# Editing a nanobody against a Vibrio acetyltransferase

Target, an acetyltransferase from Vibrio (possibly one domain of it): MLSTQNLLLKPVSDSDLDIYLEILGSDTLTKYLPKGAAYSEEEITRYASNRVAHWQHGYGSYIIYEKNNSSKKLGYVGVEQCAEPAFSDVRYAIVPGYQGKGYVFEAAHAVIEHTFQTTQLEKIYGVALKQNLASLAIIKKLGMTTDTNTALYGDVADLETYSIERG

Starting nanobody: EVQLVESGGGLVQPGGSLRLSCVGSGRFSRKGIYGWYRQAPGQEPEFLARIDRKDKTKYADSVKGRFTISRDLAKSTVYLQMDYLKPEDTAVYYCNAFDKEIFDHAWGQGTQVTVSS

The target site includes a helical stretch bearing Glu43, Tyr47, Asn50 and Arg51, a largely nonpolar patch formed by Pro34, Tyr153, Val156 and Leu159 beside Arg91, and acidic loop residues at Glu84 and Asp155. The nanobody meets it through its binding loops, CDR1 to CDR3. Numbering is sequential along each chain and follows no antibody scheme.

Each step edits the template, meaning the best nanobody so far, and is compared with it. All structures and outcomes are computed predictions, not laboratory measurements.

## Step 1: Glu101Trp and Asp104Tyr

Problem: In CDR3, Glu101 makes a backbone hydrogen bond with target Lys35. Asp104 packs against target Tyr47 and Asn50, hydrogen bonds to Asn50 and forms a salt bridge with Arg51. What happens when both become aromatic?

Solution: The modelled interface deteriorates sharply, and the template stays. No reliable binding arrangement emerges. Lost charge or added bulk could be responsible, and the two edits cannot be judged separately.

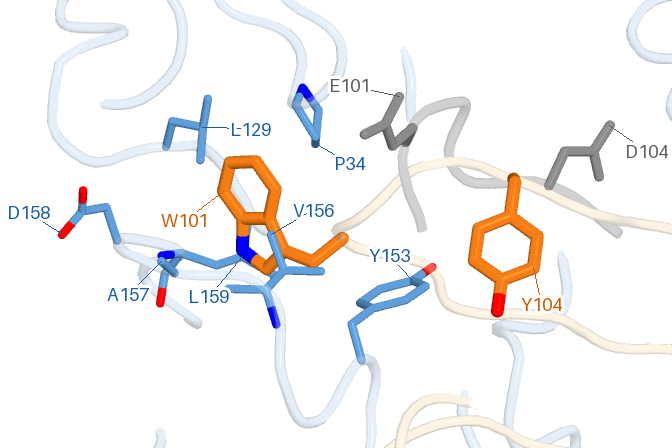
Glu101Trp and Asp104Tyr laid onto the template's pose near target Pro34, Tyr153 and Val156, with old side chains gray, new ones orange and target residues blue. Here and below, any dashes link polar atoms that lie close in one sampled model; the text follows the consensus of the predictions, so the two can differ.

## Step 2: Arg50Ile

Problem: CDR2's Arg50 rests against target Pro85. How does a shorter, nonpolar residue fare?

Solution: Predicted binding is much stronger, and Arg50Ile enters the template. Ile50 only grazes target Ala83 and Glu84, but other contacts appear: binder Lys58 pairs with Glu84, while framework residues Gln39 and Pro45 reach target Gln56 and His57. Binder Arg53 loses its salt bridge and packing with Asp155. Removing the long arginine may let the nanobody settle more closely.

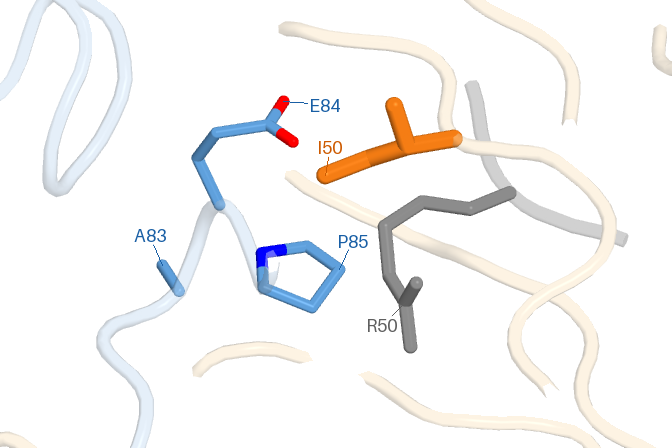
Arg50Ile beside target Ala83, Glu84 and Pro85.

## Step 3: Phe103Val

Problem: CDR3's Phe103 packs against target Pro34, Tyr153, Val156 and Leu159, and its backbone hydrogen bonds to Arg91. What does valine do here?

Solution: The variant is expected to be a weaker binder and is set aside. Val103 keeps the backbone bond and touches Pro34 and Tyr153, but no longer Val156 or Leu159. It is probably too short to fill the patch.

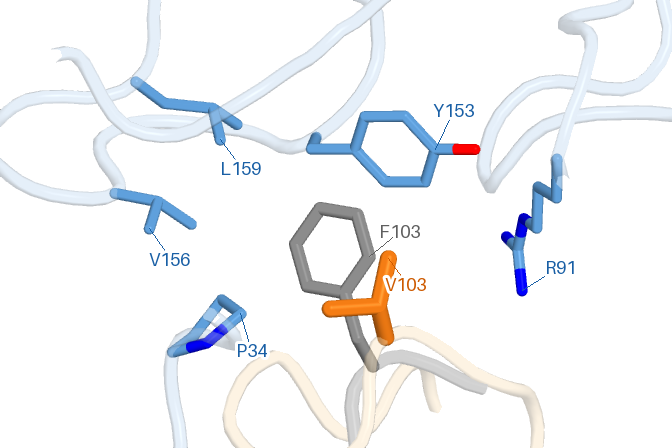
Phe103Val among target Pro34, Arg91, Tyr153, Val156 and Leu159.

## Step 4: Phe103Asp

Problem: The same phenylalanine, lying on that nonpolar patch near target Arg91, becomes aspartate. How does the complex respond?

Solution: The edit is predicted to destabilize the complex severely, so Phe103 stays. The nanobody has no dependable placement. Burying a carboxylate among nonpolar groups likely costs more than any attraction to Arg91 repays.

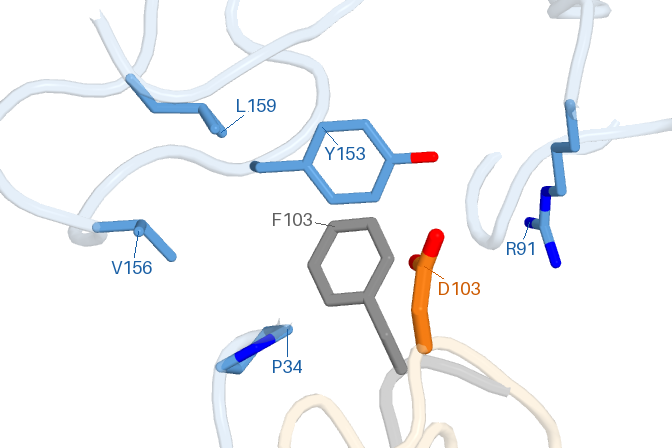
Phe103Asp with target Pro34, Arg91, Tyr153, Val156 and Leu159.

## Step 5: Lys58Arg

Problem: Lys58 in CDR2 forms a salt bridge with target Glu84. Does the kind of positive side chain matter?

Solution: The modelled interface improves, and the template takes Arg58. The salt bridge persists, and binder Ile50 now packs against Glu84. Further away, binder Ile102 gains contact with target Tyr47, while Asp99 loses its bridge to target Arg46. Arginine's broad guanidinium group may engage the carboxylate better than lysine's amine.

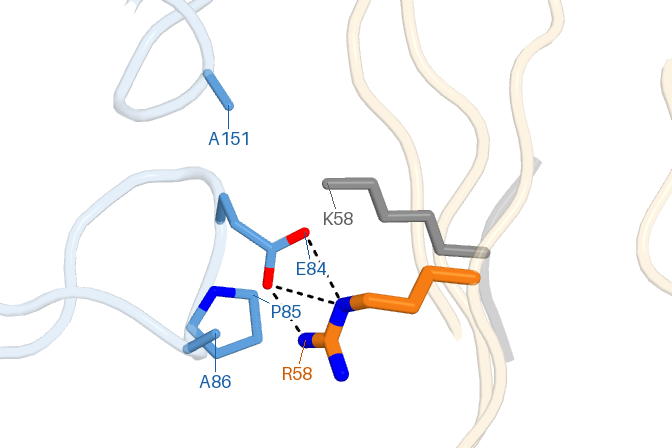
Lys58Arg near target Glu84, Pro85 and Ala86.

## Step 6: Ile50Arg and Phe103Asp

Problem: Binder Ile50 packs against target Glu84. Phe103 touches target Pro34 and Tyr153, with its backbone bonded to Arg91. What follows when they become arginine and aspartate?

Solution: Predicted binding is far weaker, and neither edit is kept. No trustworthy pose is found. Steps 2 and 4 disfavor each residue separately, so both may contribute.

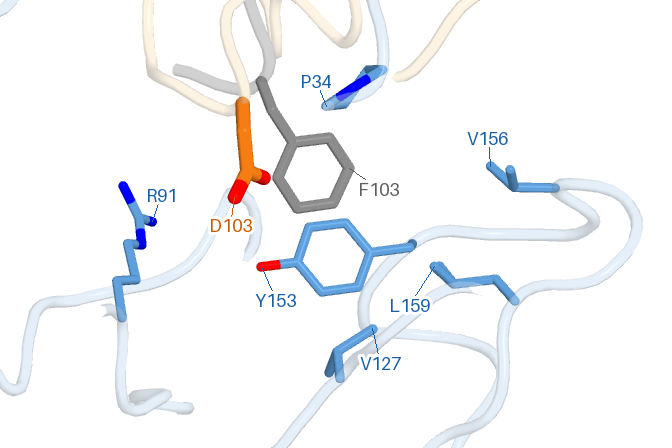
Phe103Asp, one of the paired edits, amid target Pro34, Arg91, Tyr153 and Val156.

## Step 7: Arg53Asn and His105Asn

Problem: CDR2's Arg53 just brushes target Asp155. CDR3's His105 bonds through its backbone to target Asn50, hydrogen bonds to the backbone of Cys82 and packs against Ala83. What if both become asparagine?

Solution: The pair is predicted to stabilize the complex, and both join the template. Asn53 hydrogen bonds to Asp155, while Asn105 keeps only the backbone bond to Asn50. Binder Phe103 gains packing against Arg91 and Val156. A short amide may suit Asp155 better than a loosely placed arginine, but neither edit can be credited alone.

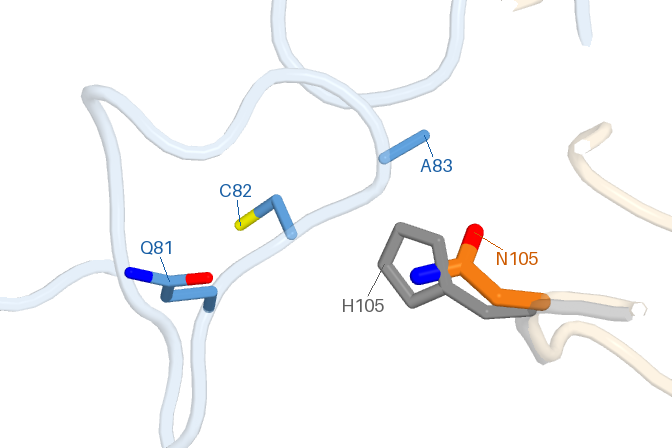
His105Asn next to target Gln81, Cys82 and Ala83.

## Step 8: Asp104Thr

Problem: Binder Asp104 touches target Tyr47, hydrogen bonds to Asn50 and pairs with Arg51. How does a neutral polar residue compare?

Solution: This is expected to be a much weaker binder, and the template is unchanged. Thr104 still bonds to Asn50 and packs against it, but the Arg51 salt bridge and Tyr47 contact disappear. Binder Arg27 also loses its bridge to target Glu43. A hydroxyl apparently cannot replace the negative charge.

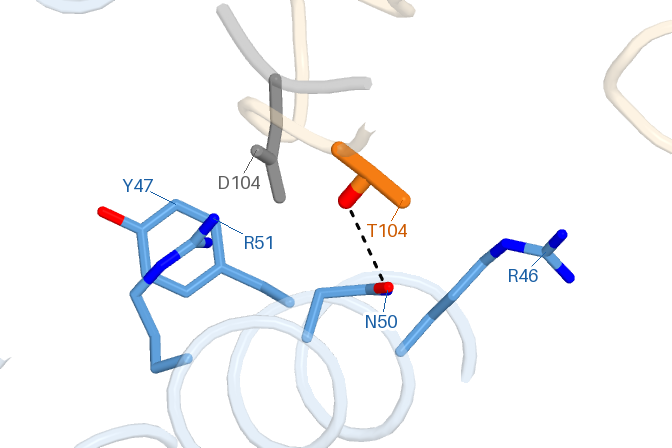
Asp104Thr facing target Tyr47, Asn50 and Arg51.

## Step 9: Phe103Met

Problem: Binder Phe103 now packs against target Pro34, Arg91, Tyr153, Val156 and Leu159. What changes with a flexible, nonaromatic side chain?

Solution: Predicted binding is about the same, and the template retains phenylalanine. Met103 reaches Pro34, Tyr153 and Val156 and keeps the backbone bond to Arg91, though packing with Arg91 and Leu159 lapses. Nonpolar bulk and reach seem to matter more than the ring.

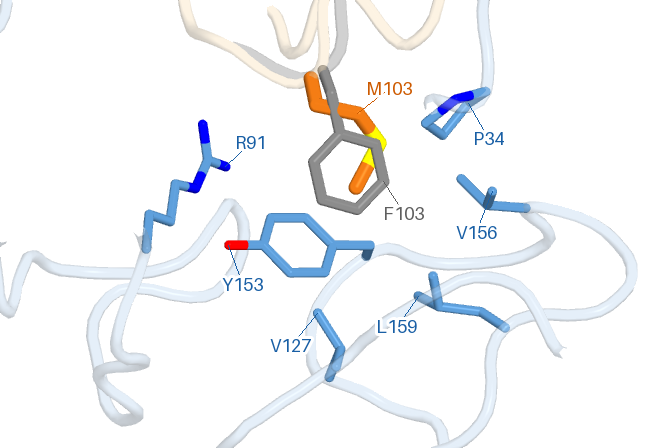
Phe103Met among target Pro34, Arg91, Tyr153, Val156 and Leu159.

## Step 10: Arg58Ala and Phe103Thr

Problem: Binder Arg58 pairs with target Glu84, and Phe103 covers the nonpolar patch. What results from alanine and threonine in their places?

Solution: The modelled interface deteriorates greatly, and both edits are dropped. Ala58 hardly reaches Glu84. Thr103 packs only against Pro34, although its backbone still bonds to Arg91. Binder Ile33 also loses target Ala83 and Tyr153. The missing salt bridge and reduced packing plausibly both matter, in unknown proportions.

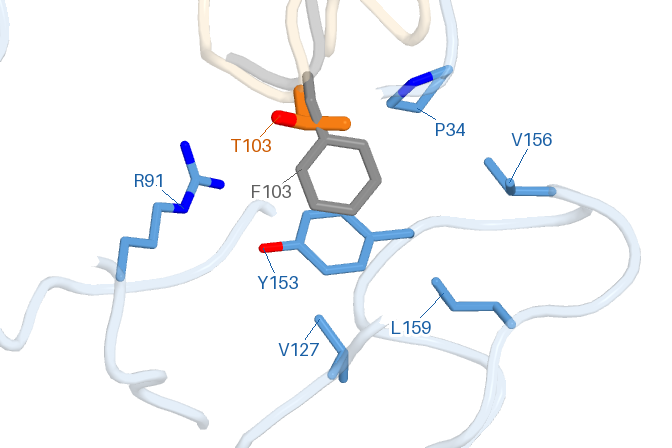
Phe103Thr, one of the paired edits, with target Pro34, Arg91, Tyr153 and Val156.

## Step 11: Phe103Val

Problem: The template has gained Arg58, Asn53 and Asn105 since step 3, and Phe103 packs against target Arg91 as well as the nonpolar patch. How does valine fare in this setting?

Solution: Predicted binding is much weaker, so Phe103 remains. Val103 touches Pro34 and Tyr153 but gives up packing with Arg91, Val156 and Leu159. Binder Asn53 also loses its bond to Asp155. Valine again seems too short, and the larger penalty may reflect having more to lose.

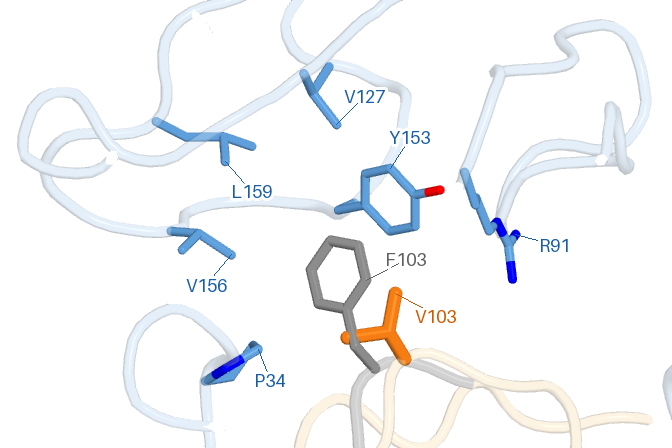
Phe103Val in the updated template, near target Pro34, Arg91, Tyr153 and Val156.

## Step 12: Glu101Arg

Problem: Binder Glu101 packs against target Lys35 and lies near the similarly charged Glu43. What does reversing its charge do?

Solution: The modelled interface is essentially unchanged, and Glu101 stays. Arg101 forms a salt bridge with Glu43 but sits close to the positive Lys35. With both charges nearby, attraction and repulsion probably offset each other.

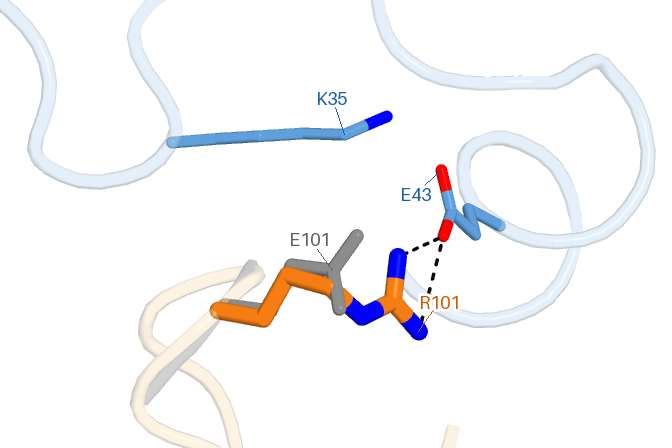
Glu101Arg with target Lys35 and Glu43.

## Step 13: Ile102Phe

Problem: CDR3's Ile102 packs against target Tyr39 and Glu43, and its backbone hydrogen bonds to Tyr39. What is the effect of an aromatic ring?

Solution: The edit is predicted to destabilize the complex considerably and is not kept. Phe102 adds packing against Tyr47 but loses the backbone bond, and neighboring Phe103 stops packing against target Arg91. The ring may nudge the loop out of place, so touching more residues need not mean fitting better.

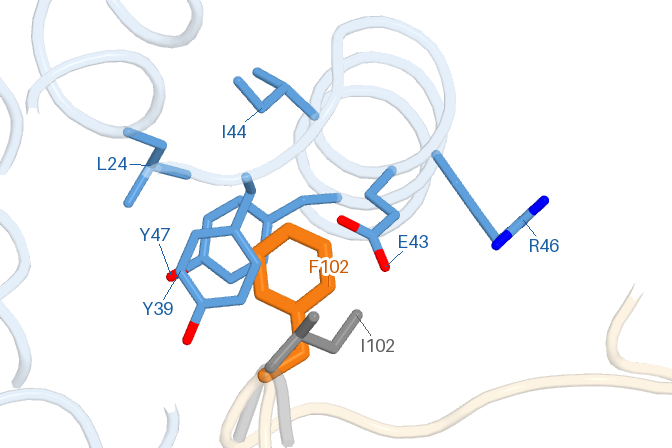
Ile102Phe beside target Tyr39, Glu43 and Tyr47.

## Step 14: Ala106Leu

Problem: Ala106 in CDR3 makes no consistent contact with the target. Does a longer nonpolar side chain make a difference?

Solution: The variant is expected to bind about as well, and the template keeps alanine. Leu106 packs against target Arg46. This contact with a flexible, charged side chain at the site's edge probably contributes little.

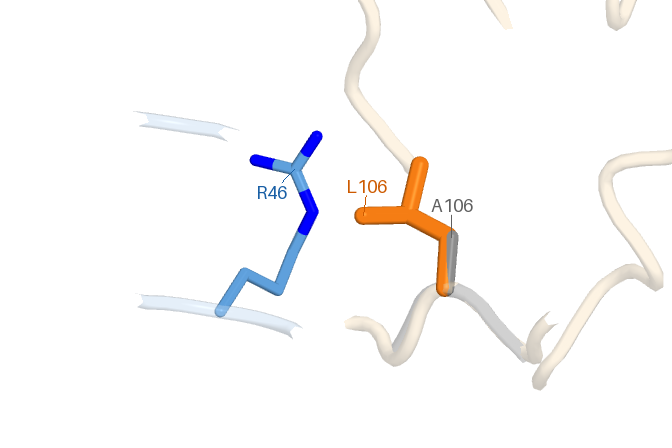
Ala106Leu next to target Arg46.

## Step 15: Asp104Glu

Problem: Binder Asp104 engages target Tyr47, Asn50 and Arg51. What happens when the same charge sits on a longer side chain?

Solution: Predicted binding is weaker, and Asp104 stays. Glu104 preserves all of those interactions and adds packing against Asn50, so the contacts do not explain the decline. Extra flexibility or less favorable geometry is a possibility.

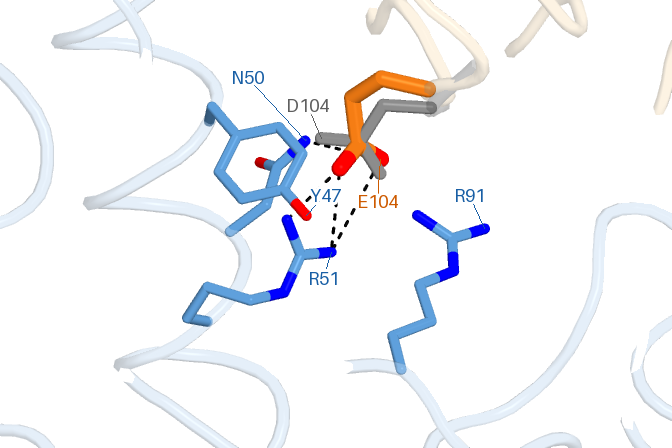
Asp104Glu facing target Tyr47, Asn50 and Arg51.

## Step 16: Asp104Val

Problem: Binder Asp104, with its hydrogen bond to target Asn50 and salt bridge to Arg51, becomes valine. How does a nonpolar residue compare?

Solution: The modelled interface deteriorates steeply, and the edit is discarded. Val104 packs against target Arg46 and Asn50 but makes neither polar interaction. The pose shifts, breaking the bonds from binder Gln39 to target Gln56 and from Asn53 to Asp155. Aspartate likely helps fix the nanobody's orientation.

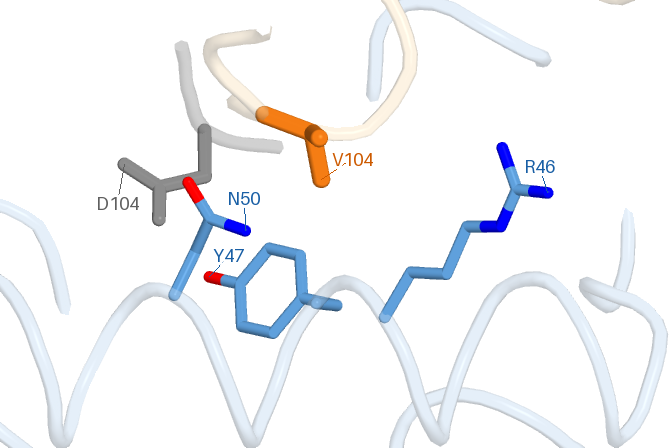
Asp104Val near target Arg46, Tyr47 and Asn50, with the template laid onto the variant's pose.

## The resulting design

The best design overall is the template from step 7, carrying Arg50Ile, Arg53Asn, Lys58Arg and His105Asn. It is expected to be a much stronger binder than the starting nanobody, and its interface is predicted with confidence.

Final nanobody: EVQLVESGGGLVQPGGSLRLSCVGSGRFSRKGIYGWYRQAPGQEPEFLAIIDNKDKTRYADSVKGRFTISRDLAKSTVYLQMDYLKPEDTAVYYCNAFDKEIFDNAWGQGTQVTVSS

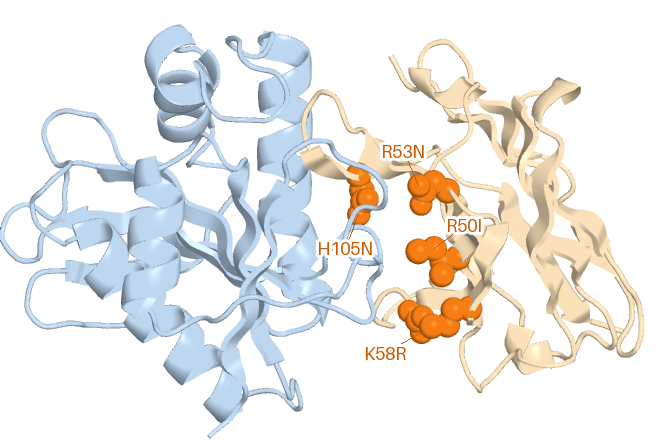
The whole final complex, with the target pale blue, the nanobody pale orange and side chains that differ from the start shown as orange spheres.

## What this target wants from a binder

The predictions favor an interface carried by CDR3 positions 102 to 104. Position 103 needs a large nonpolar side chain, phenylalanine or methionine, against target Pro34, Tyr153 and Val156. Position 104 prefers aspartate, which engages target Asn50 and Arg51. At 102, isoleucine fits against target Tyr39 and Glu43 while preserving a backbone hydrogen bond.

In CDR2, the predictions favor isoleucine over arginine at 50 and arginine over lysine at 58, both facing target Glu84. Asparagines at 53 and at CDR3's 105 are supported only as a pair. Positions 101 and 106 tolerate the single edits tried, without predicted gain.

The models argue against short or acidic side chains at 103, phenylalanine at 102, and removing or lengthening the acidic side chain at 104.